Biochemist: The target is the quinol monooxygenase YgiN from Bacillales, and the binder is a nanobody. Both are numbered sequentially along the chain shown.
Target sequence: MLTIIAKMIAKEGKEEETFQVLKKLIKPTQEEDGNILYNLHRQPDNPKAFFFYEVWASEEAFQAHTQSEHILRYREKMSDLLDEREVYPLSKID
Starting nanobody: EVQLVESGGGLVEAGGSLRLSCVASGLTSSIKAYAWFRQVPGQEREFVSHIDTLGGWTYYADSVKGRFTISRDNAKNAMYLQMNELKPDDTAVYYCAAATTYRIRRGAQGLYAFWGQGTQVTVSS

Backbone model:
Amino acid sequence: MLTIIAKMIAKEGKEEETFQVLKKLIKPTQEEDGNILYNLHRQPDNPKAFFFYEVWASEEAFQAHTQSEHILRYREKMSDLLDEREVYPLSKID
Amino acid sequence: EVQLVESGGGLVEAGGSLRLSCVASGLTSSIKAYAWFRQVPGQEREFVSHIDTLGGWTYYADSVKGRFTISRDNAKNAMYLQMNELKPDDTAVYYCAAATTYRIRRGAQGLYAFWGQGTQVTVSS
């Protein structure tokens, strides 16, 4: 299983547009084969900060996700919306 | 140790196109992202574009968005920059860079641990 934490920092004044764009990713991603969990979070005291918490059945399922139509459309908008993005691929410690 | 070698620079007329290549060798499994920077003599290096090796996430400087396209081939440890609609202001030495993190922050050249020797791009009017 693969755990992904993705941090996105919206540009000043792009917080609401970023929220709406990221929100549209949730349902299509949850419908993908091999998606176990896909949840969007905001940092309580920082309206620019958004986090996805993701769990995938395999690395292959995650790679297919990165090539999905909904992700490719979001990727086209990323540089207009975000100041920063960081991804943490993780392995769960049981 | 990672080594990066750029190619594809040259002289082109305004409005033309060039494709830059960057090939990595050595401890390439540590590479999490590639970027292009450019530098005009007497100026600081300017961020151009970034792509990661995990999901192919891209980021572009505003000055090149819509004209330049970054891509990668993980199997070949290679990264490319397709440059279209070139302008005299694009004249610079272009550097390939590589990072060991999946982080991107605009203008943060300190995120990149490895750098190529540079390739000259000259756009004539």
All structures and binding outcomes discussed here are computed predictions, not laboratory measurements. The first mutant is L54V/Y102M/I104V, with one edit in CDR2 and two in CDR3. How does it fare?

Structural biologist: Predicted binding is strongly reduced, so the starting design remains the current lead. There, L54 lies against the target's F62, V87 and P89, and its backbone H-bonds to Q63. Y102 covers V87 and P89, while I104 pairs backbone to backbone with R85. The mutant's placement is too uncertain to read new contacts. Losing side-chain bulk and an aromatic ring on this nonpolar patch may hurt, but the three edits cannot be separated.

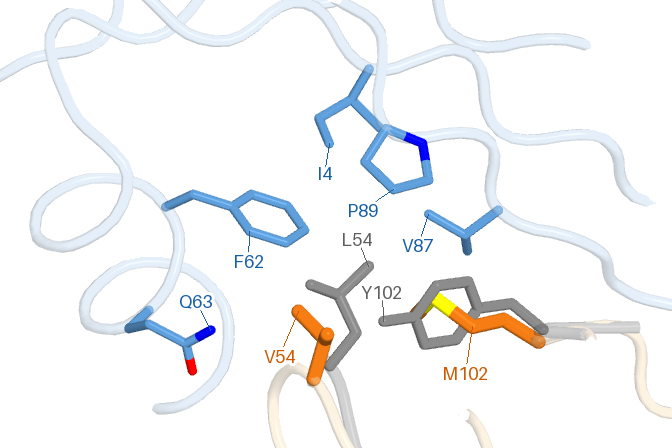
Close-up of L54V and Y102M near the target's F62, Q63, V87 and P89, with old side chains gray, new ones orange and target residues blue. Throughout, dashed lines are the polar contacts of just the one model drawn; the text counts only contacts that most of the models share.

Biochemist: Next is Y59H/R103N, pairing a CDR2 edit with a CDR3 edit. What happens?

Structural biologist: The calculation strongly disfavors it, and the lead stays unchanged. In the lead, Y59 rests on the target's S79 and its side chain H-bonds to the backbone of L82. R103 forms salt bridges with E84 and E86. The mutant has no reliable modelled interface to compare. Asparagine is neutral, so lost charge pairing with the two glutamates is a reasonable inference, though H59 may share the blame.

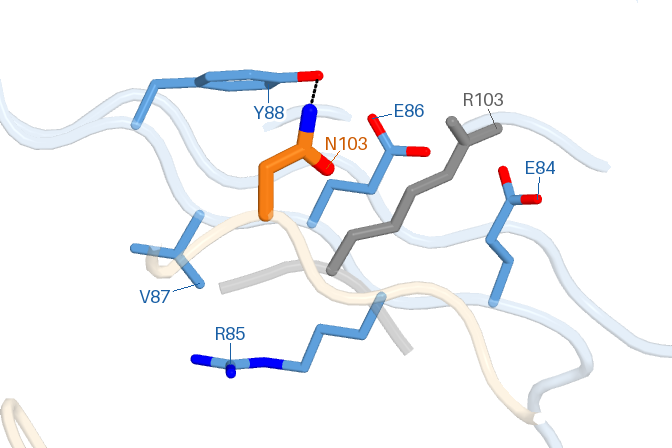
Close-up of R103N, with the target's E84, R85, E86 and V87 drawn.

Biochemist: What about G55L/T58F/R105N? The first two edits sit in CDR2, the third in CDR3.

Structural biologist: Predicted binding is reduced, and the starting design is kept. Its G55 backbone H-bonds to the target's R75, T58 makes only slight contact with R75 and M78, and R105 forms a salt bridge with E84. The new arrangement cannot be placed with confidence. N105 lacks the charge to keep that salt bridge, which may contribute, but the two bulkier CDR2 side chains could matter as well.

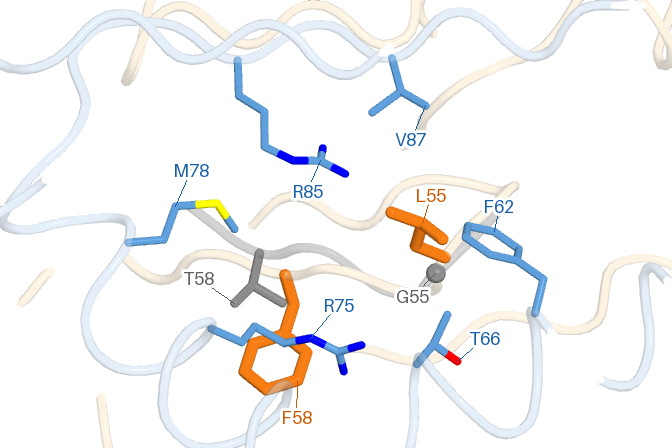
Close-up of G55L and T58F, with the target's F62, T66, R75 and M78 among the residues drawn.

Biochemist: Consider G56Y/W57F/I104L, with two neighboring CDR2 edits and one in CDR3.

Structural biologist: Predicted binding is essentially unchanged, so the mutant is not carried forward. G56 offers only a backbone H-bond to the target's R75, whereas Y56 reaches I4, A6, E54, F62 and V87 and H-bonds to E54. W57 touches I71, Y74, R75, M78 and R85; F57 shifts to M8, R85, E86 and V87. L104 keeps the backbone pairing with R85. Salt bridges from D52 to R85 and from R103 to E86 disappear, so the new contacts may simply offset the lost charge pairs.

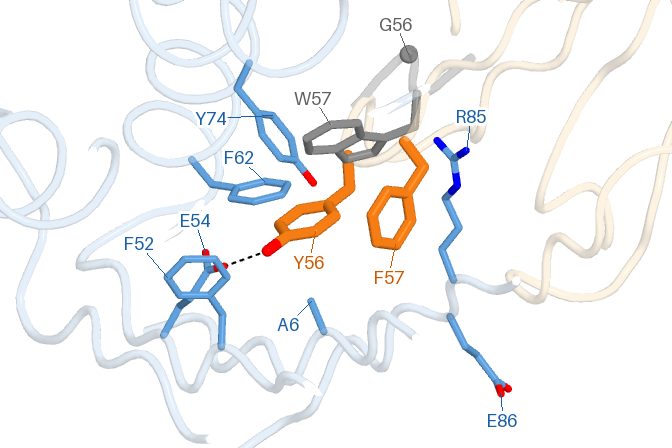
Close-up of G56Y and W57F, with the target's A6, E54, F62, Y74 and R85 among the residues drawn.

Biochemist: Now T58V/R103K/I104F, again on the starting design: one CDR2 edit and two in CDR3.

Structural biologist: Predicted binding is greatly improved, and this mutant becomes the current lead. V58 gains a backbone H-bond to the target's S79. K103 keeps the salt bridge with E86 but not the one with E84, and F104 retains the backbone pairing with R85. Elsewhere, the R106 side chain now H-bonds to the backbones of S79 and L82, while L54 loses its H-bond to Q63. The added polar contacts may help, but they don't show which edit drives so large a gain.

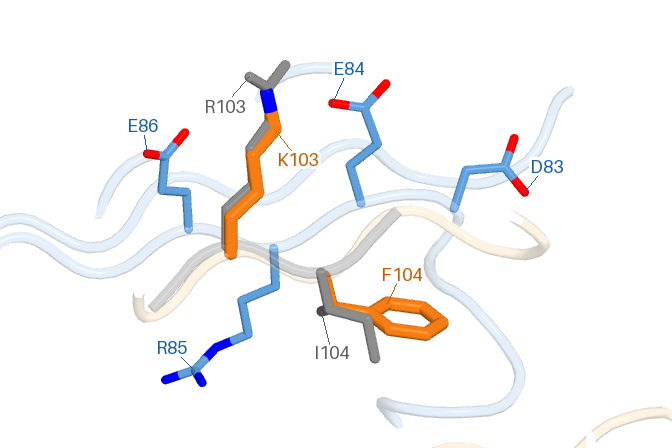
Close-up of R103K and I104F, with the target's D83, E84, R85 and E86 drawn.

Biochemist: On that lead, the next mutant is F104L/R105G, two adjacent CDR3 edits. Is it favored?

Structural biologist: No, the predicted effect is strongly negative, and the lead is retained. F104 pairs through its backbone with the target's R85, and R105 lies against E84. No trustworthy contacts emerge for L104 or G105. Glycine removes a positive charge beside an acidic residue, a plausible cost, but the simultaneous loss of the F104 ring prevents a firm assignment.

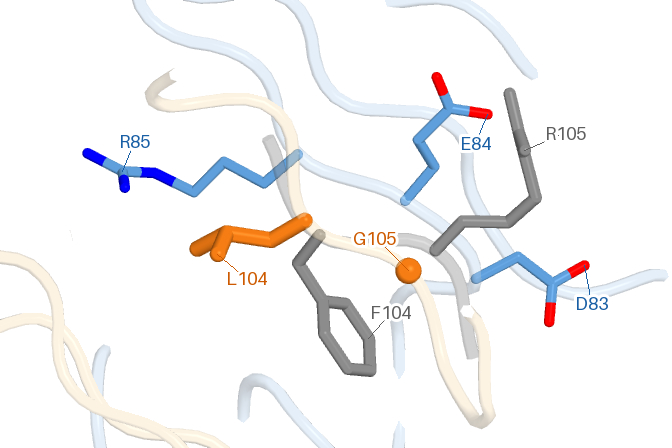
Close-up of F104L and R105G beside the target's D83, E84 and R85.

Biochemist: And W57V/F104Q, which changes an aromatic residue in CDR2 and another in CDR3?

Structural biologist: Predicted binding falls sharply, so both aromatics stay in the lead. W57 covers the target's R75, M78 and R85, while F104 keeps its backbone pairing with R85. The mutant's interface is not confidently resolved. Losing two aromatic side chains probably weakens the contact surface, but the result cannot apportion the loss between them.

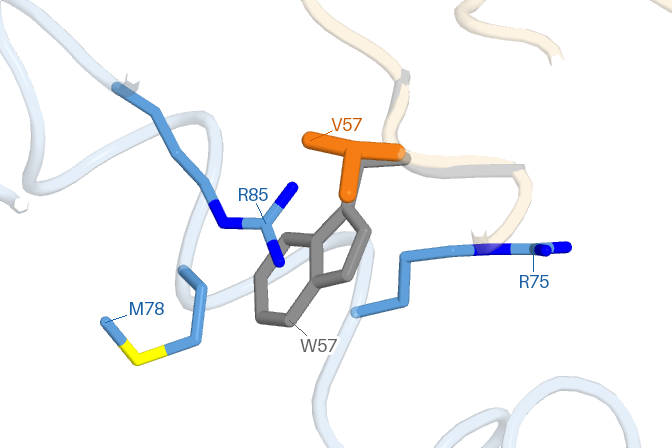
W57V laid onto the earlier design's pose, with the target's R75, M78 and R85 drawn.

Biochemist: Y102R is a single edit in CDR3. What does the calculation say?

Structural biologist: It is disfavored, with a plain reduction in predicted binding, and Y102 remains in the lead. Both Y102 and R102 touch the target's V87 and P89 and keep the backbone pairing with V87. However, K103 loses its salt bridge with E86, and V58 loses its backbone H-bond to S79. A charged side chain is probably a poorer match than an aromatic one for the nonpolar V87 and P89.

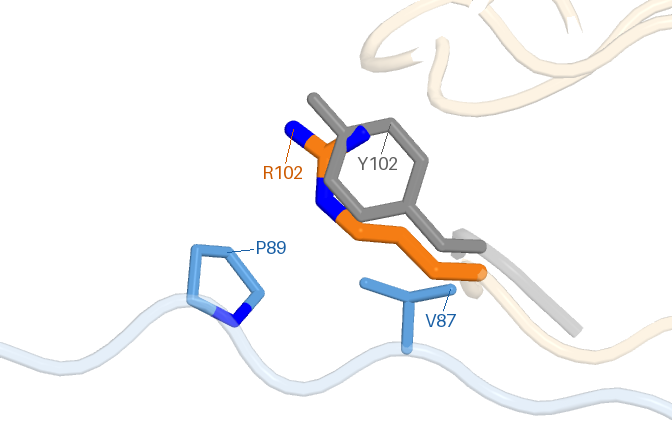
Close-up of Y102R against the target's V87 and P89.

Biochemist: How does G56R/Y59L compare, with both edits in CDR2?

Structural biologist: Predicted binding is strongly reduced, and the lead does not change. R56 does gain contacts: a salt bridge with the target's E54, an H-bond to H65, and contact with F62 and T66. L59 still touches S79, as Y59 does. But Y102 loses its backbone pairing with V87, and K103 loses its salt bridge with E86. Losing the aromatic ring at 59 may contribute; the pair does not isolate it or show that R56 is harmful.

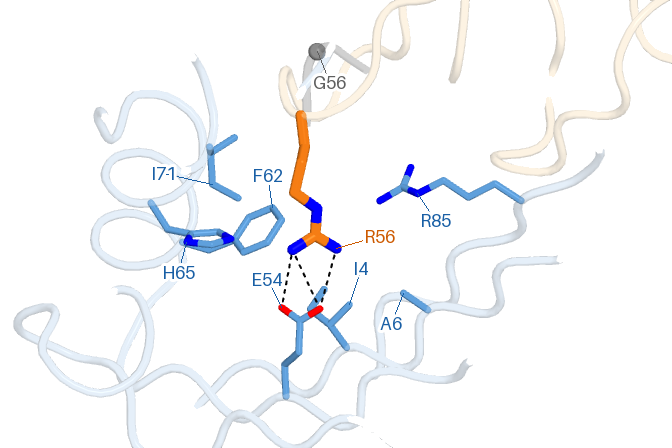
Close-up of G56R, with the target's E54, F62, H65 and I71 among the residues drawn.

Biochemist: Y59F alters the same CDR2 position alone. Where does that lead?

Structural biologist: Predicted binding is improved, and Y59F joins the current lead. Y59 rests only on the target's S79 in the previous model, while F59 also meets M78, L82 and R85. L54 regains its backbone H-bond to Q63, and Y60 gains one to S79, although V58 loses its own to S79. The less polar phenylalanine ring likely suits the nonpolar side chains of M78 and L82.

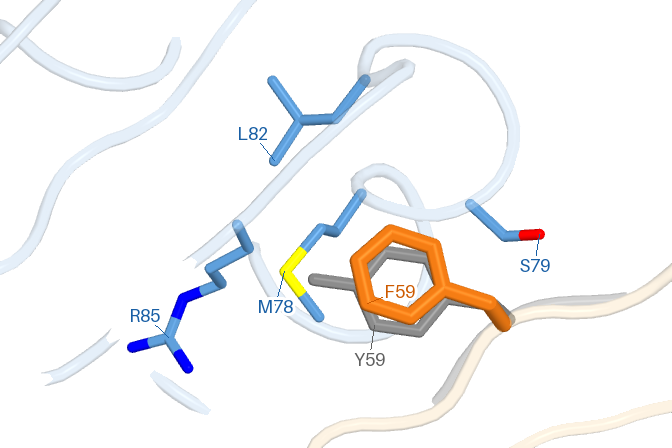
Close-up of Y59F with the target's M78, S79, L82 and R85.

Biochemist: With F59 in place, what does F104Y do in CDR3?

Structural biologist: Very little: predicted binding is about the same, and F104 is retained. Either ring lies against the target's D83 while the backbone pairs with R85. K103 gains a salt bridge with E84, but R106 loses contact with K11 and its H-bonds to the backbones of S79 and L82. These gains and losses may balance, leaving the added hydroxyl without a clear benefit.

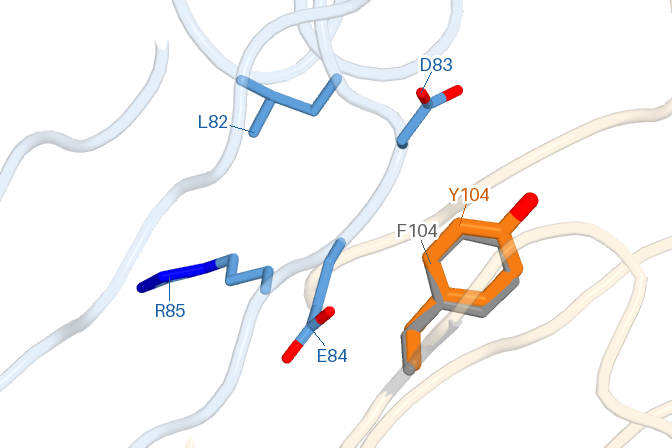
Close-up of F104Y with the target's L82, D83, E84 and R85.

Biochemist: G56K/Y102F joins a CDR2 edit to a CDR3 edit. What is its result?

Structural biologist: The predicted effect is positive, and both edits enter the current lead. G56 has only a backbone H-bond to the target's R75. K56 keeps it and adds a salt bridge with E54, H-bonds to Y38 and H65, and contact with T66 and I71. F102 preserves the V87 backbone pairing and the contact with V87 and P89. The new charge pair with E54 is a likely contributor, but F102 may also help.

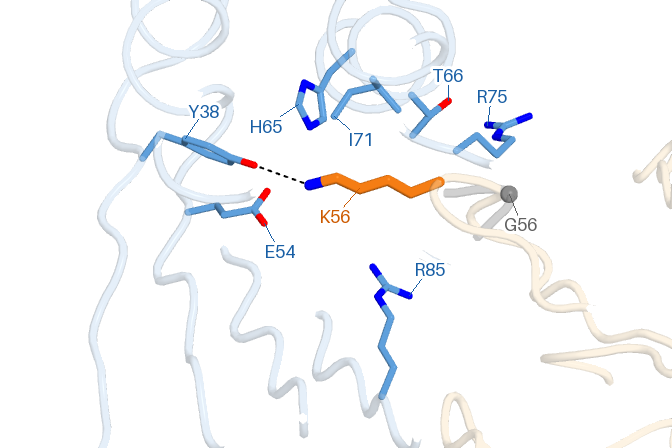
G56K with the old binder laid onto the new pose, showing the target's Y38, E54, H65, T66 and R75 among the residues drawn.

Biochemist: From there, W57H/F102N/R106S changes one CDR2 residue and two CDR3 residues. Does it hold up?

Structural biologist: Predicted binding drops sharply, and the lead stands. W57 spans the target's L25, I71, Y74, R75, M78 and R85, but H57 keeps only M78 and R85, with an H-bond to R85. N102 loses P89 and the backbone pairing with V87, though its side chain H-bonds to that backbone. S106 loses the salt bridge with D83 and the H-bonds to S79 and L82. Reduced nonpolar coverage and lost charge pairing both fit the drop, without isolating an edit.

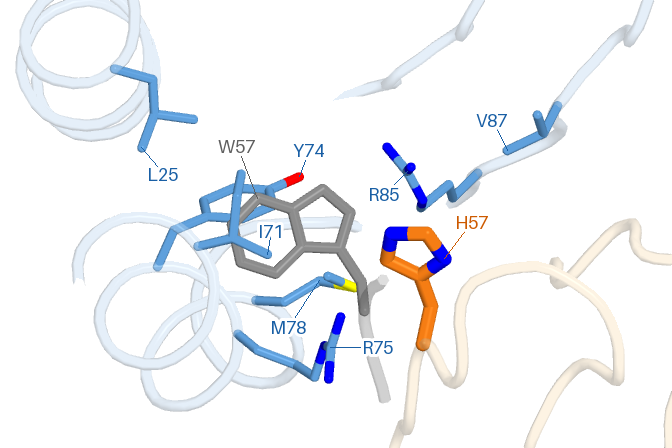
Close-up of W57H, with the target's L25, I71, Y74, R75 and M78 among the residues drawn.

Biochemist: What follows from K103R/F104T in CDR3?

Structural biologist: The calculation strongly disfavors this mutant, so K103 and F104 remain. R103 keeps contact with the target's E86 and gains a salt bridge with E84. T104 keeps the backbone pairing with R85 but loses contact with D83 and E84. K56 also loses its H-bonds to Y38 and H65. The small, polar threonine may be a poor replacement for the phenylalanine ring, though R103 is not cleared of blame.

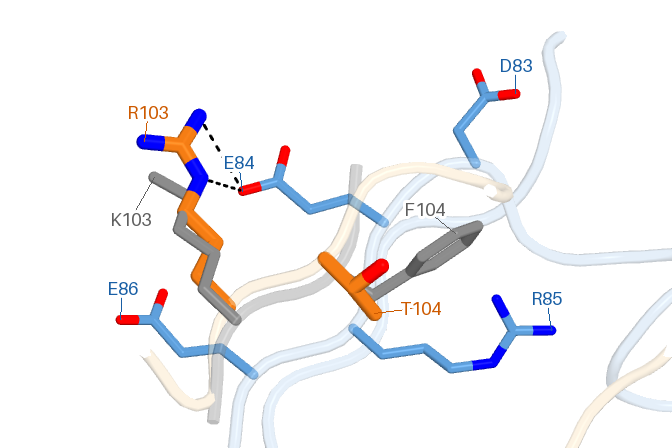
Close-up of K103R and F104T with the target's D83, E84, R85 and E86.

Biochemist: V58I adds a little side-chain bulk in CDR2. Any effect?

Structural biologist: Predicted binding is unchanged, and the lead keeps V58. Both side chains contact the target's R75, and I58 adds a backbone pairing with it. K65 also gains contact with E76 and an H-bond to its backbone. These extra contacts bring no predicted gain; valine and isoleucine are similar nonpolar residues, which may be why they perform alike.

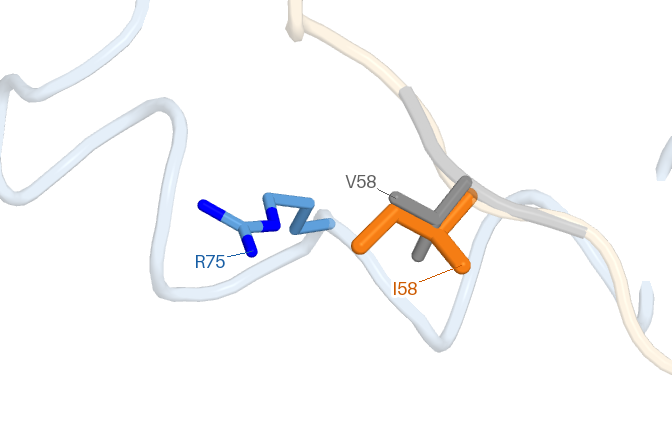
Close-up of V58I beside the target's R75.

Biochemist: And F59W, another single CDR2 edit?

Structural biologist: Predicted binding is strongly reduced, so F59 stays. Both rings touch the target's S79, L82 and R85, but F104 loses contact with E84 and R106 loses contact with K11. Tryptophan's larger size may disturb the neighboring fit, although these contact changes alone hardly explain so large a drop.

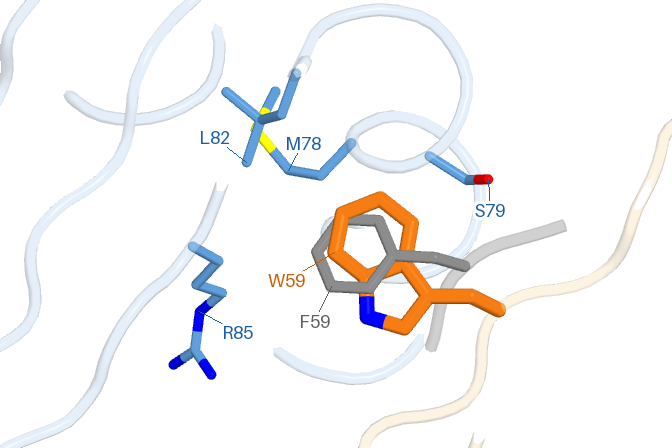
Close-up of F59W with the target's M78, S79, L82 and R85.

Biochemist: Which design is the overall best, and how does it compare with the start?

Structural biologist: It is the lead carrying G56K/T58V/Y59F/Y102F/R103K/I104F, and its predicted binding is greatly improved over the start.
Final nanobody: EVQLVESGGGLVEAGGSLRLSCVASGLTSSIKAYAWFRQVPGQEREFVSHIDTLGKWVFYADSVKGRFTISRDNAKNAMYLQMNELKPDDTAVYYCAAATTFKFRRGAQGLYAFWGQGTQVTVSS

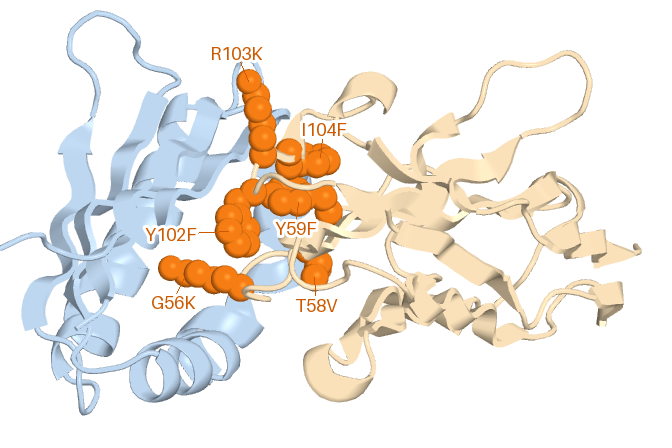
The whole final complex, with the target pale blue, the binder pale orange and the side chains that differ from the start shown as orange spheres.

Biochemist: What, then, does this target want from a binder?

Structural biologist: The predictions favor aromatic side chains at several binder positions. At 59, phenylalanine beats both tyrosine and tryptophan in single edits, so size and polarity both seem to matter. At 102, an aromatic residue suits the target's V87 and P89, while arginine alone is disfavored. At 104, phenylalanine and tyrosine perform alike; smaller or polar replacements appear in several failed combinations, but leucine also appears in a neutral one. W57 has the broadest nonpolar contact, and valine or histidine there occurs only in failed combinations.

Charge matters too. K56 can pair with the target's E54, and positive residues at 103, 105 and 106 face its acidic stretch, E84, E86 and D83. The predictions favor keeping those charges, though no single edit tests them. At 58, valine and isoleucine are equally acceptable.

What to avoid is a charged side chain at 102, an oversized ring at 59, and, more tentatively, removing aromatic cover at 57 or positive charge from CDR3. New contacts alone are no guarantee: R56 gains several in a mutant whose predicted binding still falls sharply.